# Designing an antibody against a CDI immunity protein

The starting design is an antibody Fv whose heavy-chain loops face an acidic stretch of the target, a CDI immunity protein from Bacillaceae. Its light chain lies alongside, against a more hydrophobic patch.

Target: MEYKLITYKNELDILMKDYFFEISDVRNKLQEALHYFSKKEGFGSGGKVILFVNDLDESDEAFFELQNNKVLFSVDQATSSANEDSEAYLSFQEFYEYLKDQVEKVSTDKPEEKEELERLLLQVKQGLSIE

Starting design: VH: QVQLVQSGAEVKKPGASVKVSCKASGYTFTNKPISWVRQAPGQGLEWMGVIIRGGRTRYAQKLQGRVTMTTDTSTSTAYMELRSLRSDDTAVYYCARRLSMQKPVWGQGTTVTVSS VL: DIQMTQSPSSLSASVGDRVTITCRASEDIGLLLSWYQQKPGKAPKLLIYAHHLRATGVPSRFSGSGSGTDFTLTISSLQPEDFATYYCQQYYEGYTFGQGTKLEIK

A model of the two together, with the target as the first chain:
């Protein structure tokens, strides 16, 4: 009973929204997070984390699942809105869509950050080889 | 709750072998990596090796040839055997899951004493 | 094997101090470095992995930084429960630990 696999899109959306709220609204760290993601490196806050294969090695079973251009999204029950410790694997494309949506939201709320956020998002697109 | 429960303390003579067990519970054991780490008295931590999916192993170079790590999926148990024991193999031996990830689980440790 | 050298070997500090511990790898290990805390008679506790990611339940006063060969663990405001020995560990090739840094509270 380690981590529950999230299989429903609406559940994933809620938890990803929580993650981005923590990073953007609580910590004001979206730019920093995008910088890590552009290098295929993880970023986490408040018991929620995005991990890439580059963050792990073969001593973790997730290492093998992440070999296929995926990220691991992991949340701890104790520090999140989840009912239990939860995880999901997202393709780079799925993950990028969440990032794009969040950049759009923050750019609307903070127009002064728009140019830098869009530059960083392009770096993520290039770093993850998104078409 | 994820737990790793190790076998009890061992006293061995130089030249003997020791086999430490590590019984897992609270998760699906099969094909999940188990690492082994030891700590000599008053010394730092020393990684010994890992057994990963498919039973593949990687050992610390200094232990290559003296150590064997195996699993038994029917009992959810990992084993570490160290052969040709020397006095400097005296240590607490730990098994661990997810050594490099946010929620690692460690066994309680097994003291192995090698003395003449 | 990759050698990991910690500095200092021991240090004393007061509650509320900012503490910095460094770890140097003998070769480039990228970002694949963890920090552990160990108290006497206990198994090690993971604090930081992938050089900057905090493990579950680790307070925000702990932070990690660095890349390549030079890495730093920082405790921004030392608490009484932070008395322990701290180890870095590379997991780029093998899993070599540093020799440890003993932190004593004045």

All structures and binding outcomes here are computed predictions, not laboratory measurements. H: and L: mark the antibody's heavy and light chains, each numbered sequentially; unprefixed residues belong to the target. Each design is compared with the template, the best design so far.

## Design 1

Problem: L:Y95 hydrogen-bonds to D57 and rests against D57 and S59. What is the predicted verdict on L:Y95H?

Solution: Beneficial, and this becomes the template. Histidine keeps the D57 hydrogen bond, while H:S100 gains bonds to D60 and H:I52 reaches F64. The smaller ring may let neighboring loops settle closer.

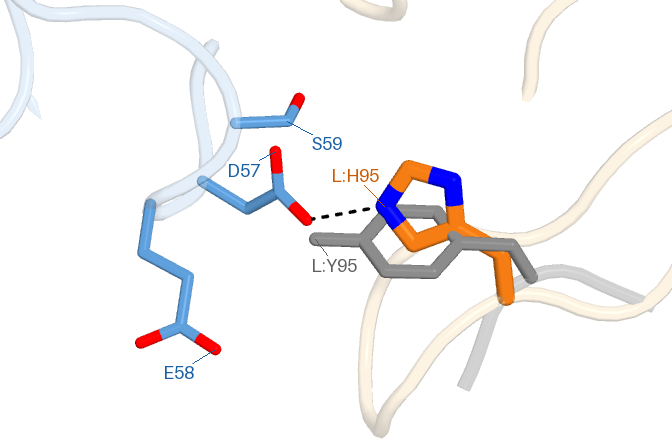
L:Y95H beside D57, E58 and S59, with the old side chain gray, the new one orange and target residues blue. Only one of the repeated predictions is pictured each time, with dashes for its possible hydrogen bonds; the text goes by what most predictions agree on, which may be fewer bonds.

## Design 2

Problem: L:L32 sits against D55. With L:L32F, is modelled binding tightened or loosened?

Solution: Greatly loosened, by the look of it. Phenylalanine contacts N54 instead, suggesting that the rigid ring cannot fit where leucine does.

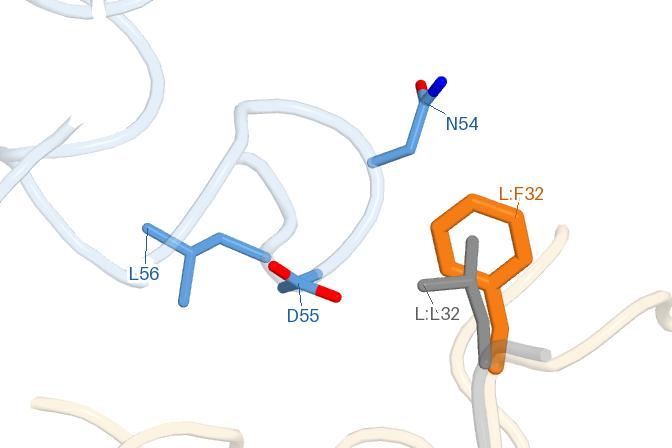
L:L32F with N54, D55 and L56.

## Design 3

Problem: H:R58 forms a salt bridge with E58. Does H:R58Y render the binder less effective?

Solution: Yes, it is predicted to be less effective. Tyrosine touches E58 but offers no countercharge, the likely cause.

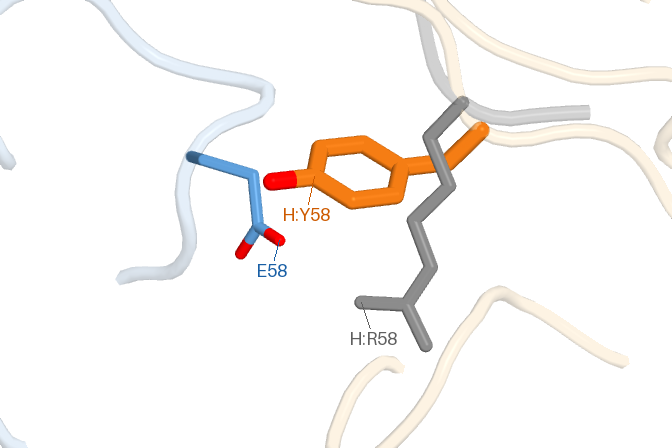
H:R58Y with E58.

## Design 4

Problem: H:Q102 hydrogen-bonds to Y3 and S74, and L:L31 leans on E41. Do H:Q102H and L:L31T together bring about stronger binding?

Solution: Yes, stronger binding is predicted, and both changes enter the template. Histidine keeps both hydrogen bonds, while threonine only grazes E41 and N54. Nearby, H:M101 reaches L72, H:R98 trades its E61 salt bridge for one with D60, and H:S100 exchanges its D60 bonds for one to the D57 backbone. The loop may be better seated, but neither change can be credited alone.

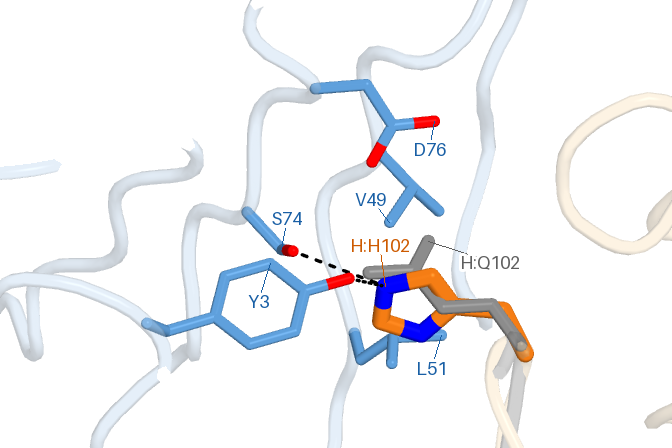
H:Q102H with Y3, V49, L51, S74 and D76.

## Design 5

Problem: H:R53 lies against F64. In what direction, if any, would H:R53V move predicted binding?

Solution: It stays about level, so the template stands. Valine also touches F64, and arginine's length and charge appear dispensable.

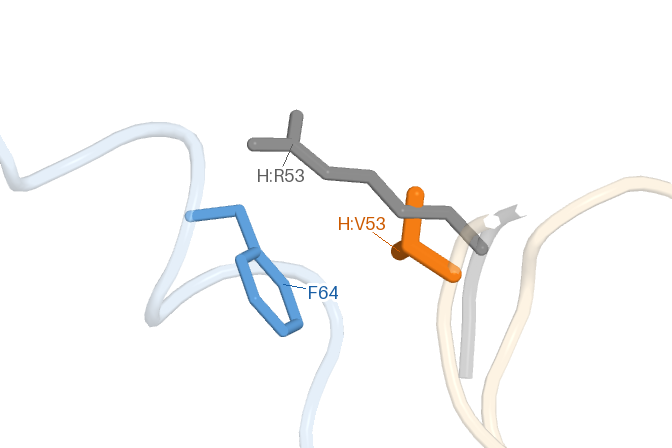
H:R53V with F64.

## Design 6

Problem: H:R53 contacts F64, and L:L53 nestles against G42, F43 and V49. What is the predicted verdict on H:R53W with L:L53F?

Solution: Strongly detrimental. Tryptophan finds no stable contact. Phenylalanine adds G44 and L51, but neighboring L:H52 loses F43 and its hydrogen bond to the G42 backbone, and H:V50 leaves S59. Crowding by phenylalanine is plausible, though the paired changes leave the cause uncertain.

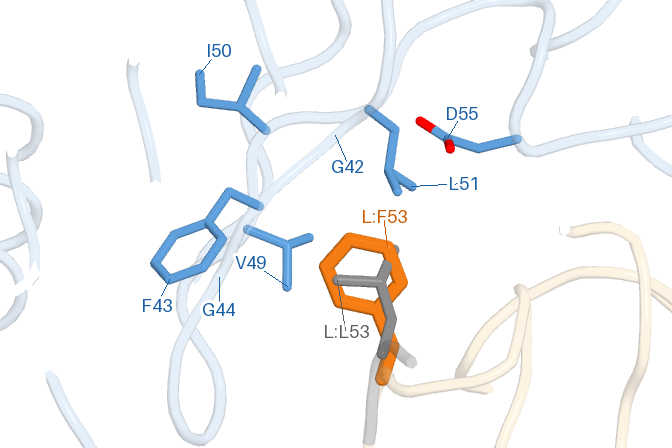
L:L53F with G42, F43, G44, V49 and L51.

## Design 7

Problem: H:I52 touches E58 and F64. With H:I52L, is modelled binding tightened or loosened?

Solution: Seemingly neither, and isoleucine stays. Leucine retains E58 but misses F64. Elsewhere, H:R98 regains its E61 salt bridge as a few other contacts lapse, so these shifts may balance out.

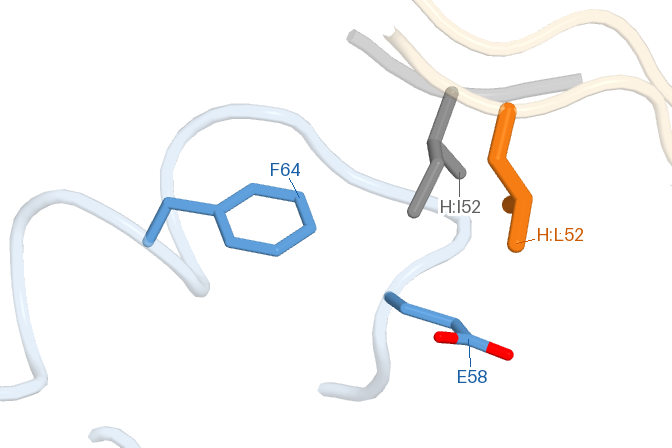
H:I52L with E58 and F64.

## Design 8

Problem: L:H52 rests on Y36 and F43 and hydrogen-bonds to the G42 backbone. Does L:H52I render the binder less effective?

Solution: Yes, less effective in the prediction. Isoleucine keeps only Y36, and L:L53 slips off V49. A purely hydrocarbon side chain cannot supply the G42 hydrogen bond, which probably matters.

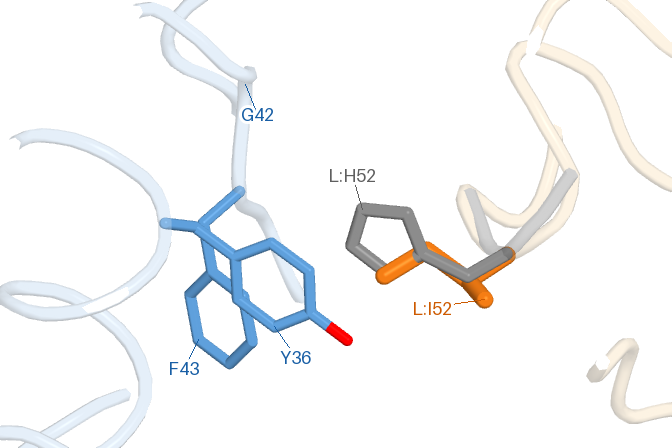
L:H52I with Y36, G42 and F43.

## Design 9

Problem: H:T28 has no lasting target contact, while H:R58 pairs with E58. Do H:T28D and H:R58K bring about stronger binding?

Solution: No, predicted binding roughly matches the template's, and neither is kept. Aspartate merely brushes E2. Lysine preserves the salt bridge that tyrosine could not make, suggesting that positive charge is what counts here.

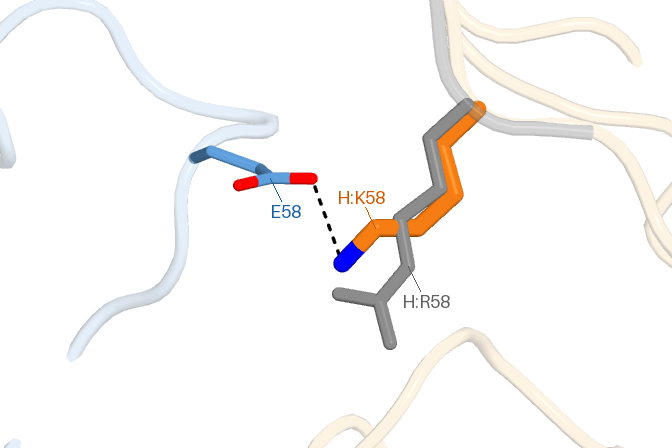
H:R58K with E58.

## Design 10

Problem: H:M101 sits among L51, L56, D60 and L72. In what direction, if any, would H:M101P move predicted binding?

Solution: Upward, giving a new template. Proline touches the same four residues, and its ring may stiffen the loop in a shape that suits this largely hydrophobic site. Elsewhere, H:R53 gains a salt bridge with E65 and H:L99 meets Y3, while H:P33 and H:R98 lose some packing.

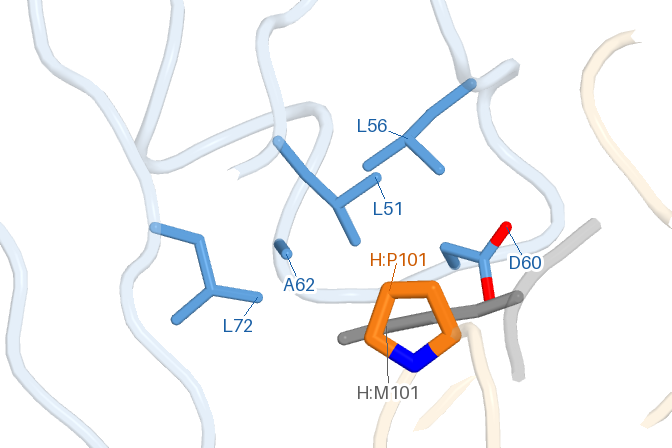
H:M101P with L51, L56, D60 and L72.

## Design 11

Problem: H:R53 now forms salt bridges with E61 and E65 and touches F64. What is the predicted verdict on H:R53S?

Solution: Neutral, so arginine remains. Serine makes no persistent contact, which implies that those salt bridges add little, perhaps because water competes for the charges.

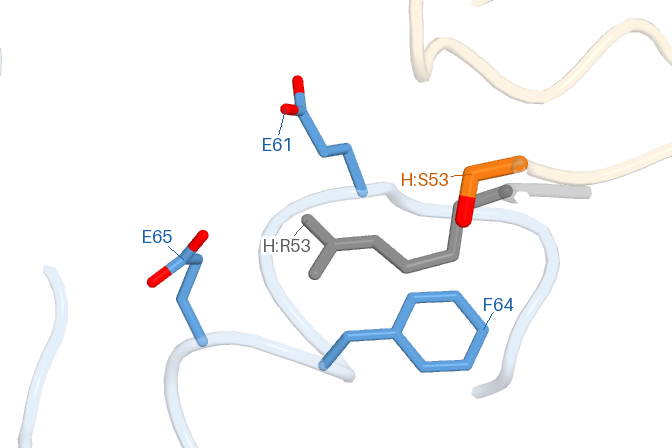
H:R53S with E61, F64 and E65.

## Design 12

Problem: L:H52 contacts Y36 and F43 and bonds to the G42 backbone. With L:H52R, is modelled binding tightened or loosened?

Solution: Seemingly neither, and histidine stays. Arginine keeps Y36 and the G42 bond and adds a salt bridge with E41. As with isoleucine, the F43 contact disappears and L:L53 leaves V49, so the polar contacts probably explain why arginine fares better.

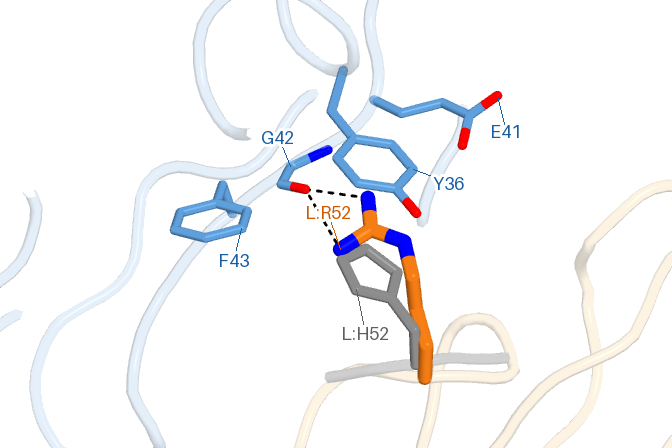
L:H52R with Y36, E41, G42 and F43.

## Design 13

Problem: H:I52 lies against E58 and F64. Does H:I52M render the binder less effective?

Solution: No, it is predicted to be about equally effective, leaving the template as it is. Methionine keeps both contacts; this position seems to accept several medium-sized hydrophobic side chains.

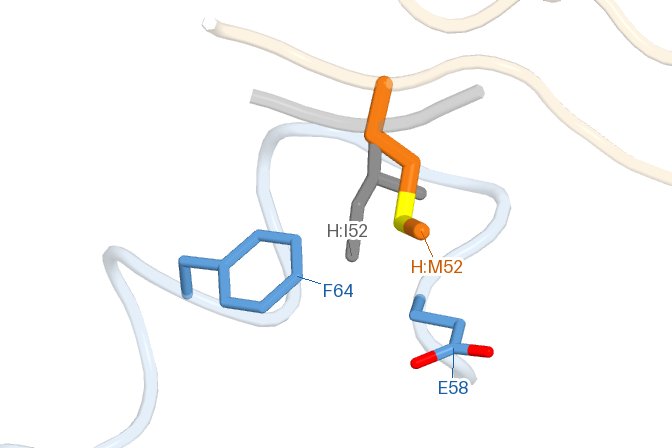
H:I52M with E58 and F64.

## Design 14

Problem: H:R53 engages E61, F64 and E65, and framework residue L:Y49 touches L51. Do H:R53V and L:Y49M bring about stronger binding?

Solution: No, computed binding is about the same, and neither is adopted. Valine has no settled contact this time, and H:H102 loses its Y3 hydrogen bond. Methionine still covers L51, hinting that an aromatic ring is optional there.

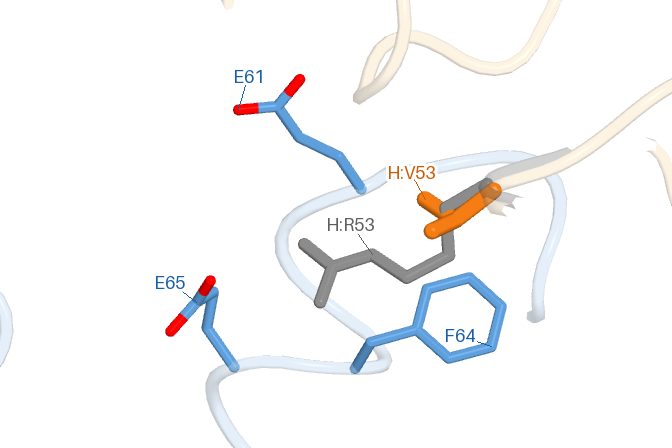
H:R53V with E61, F64 and E65.

## Design 15

Problem: H:N31 only skims E61. In what direction, if any, would H:N31R move predicted binding?

Solution: It stays put, and so does the template. Arginine forms a salt bridge with E61, but H:K32 and H:R53 already pair with that glutamate, so another partner may be redundant.

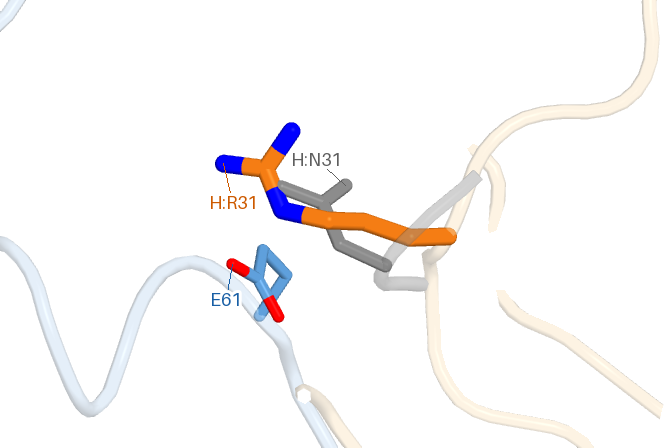
H:N31R with E61.

## What the target wants

The best is Design 10, carrying L:Y95H, H:Q102H, L:L31T and H:M101P. It is predicted to bind far better than the starting design, with a confidently modelled interface.

Final design: VH: QVQLVQSGAEVKKPGASVKVSCKASGYTFTNKPISWVRQAPGQGLEWMGVIIRGGRTRYAQKLQGRVTMTTDTSTSTAYMELRSLRSDDTAVYYCARRLSPHKPVWGQGTTVTVSS VL: DIQMTQSPSSLSASVGDRVTITCRASEDIGTLLSWYQQKPGKAPKLLIYAHHLRATGVPSRFSGSGSGTDFTLTISSLQPEDFATYYCQQYYEGHTFGQGTKLEIK

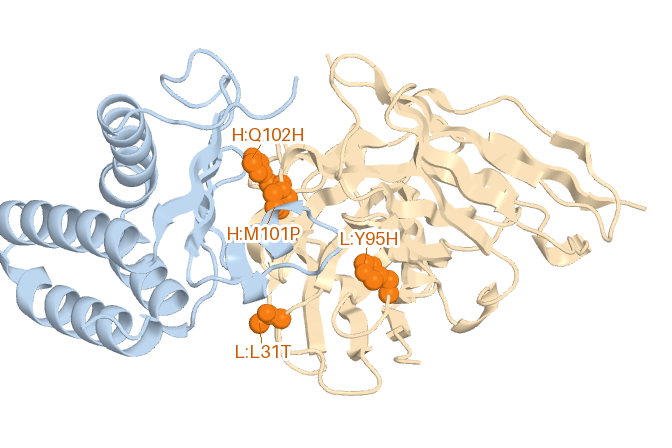
The final complex, with the target pale blue, the binder pale orange and side chains that differ from the start as orange spheres.

The predictions favor a compact heavy-chain loop at the center, with H:P101 against L51, L56 and L72, and H:H102 hydrogen-bonding to Y3 and D76. Around it, they favor a positive charge at H:58 for E58, histidine at L:95 for D57, and a hydrogen-bond donor at L:52 for the G42 backbone. H:K32, H:R97, H:R98 and H:K103 also pair with acidic residues, though their importance is untested.

Leucine suits L:32 and is the safer choice at L:53, while H:52 tolerates isoleucine, leucine or methionine. The predictions argue against phenylalanine at L:32, the combination of H:R53W and L:L53F, and giving up the charge at H:58 or the donor at L:52. Salt bridges from H:31 or H:53 bring no evident predicted gain, even on this acidic surface.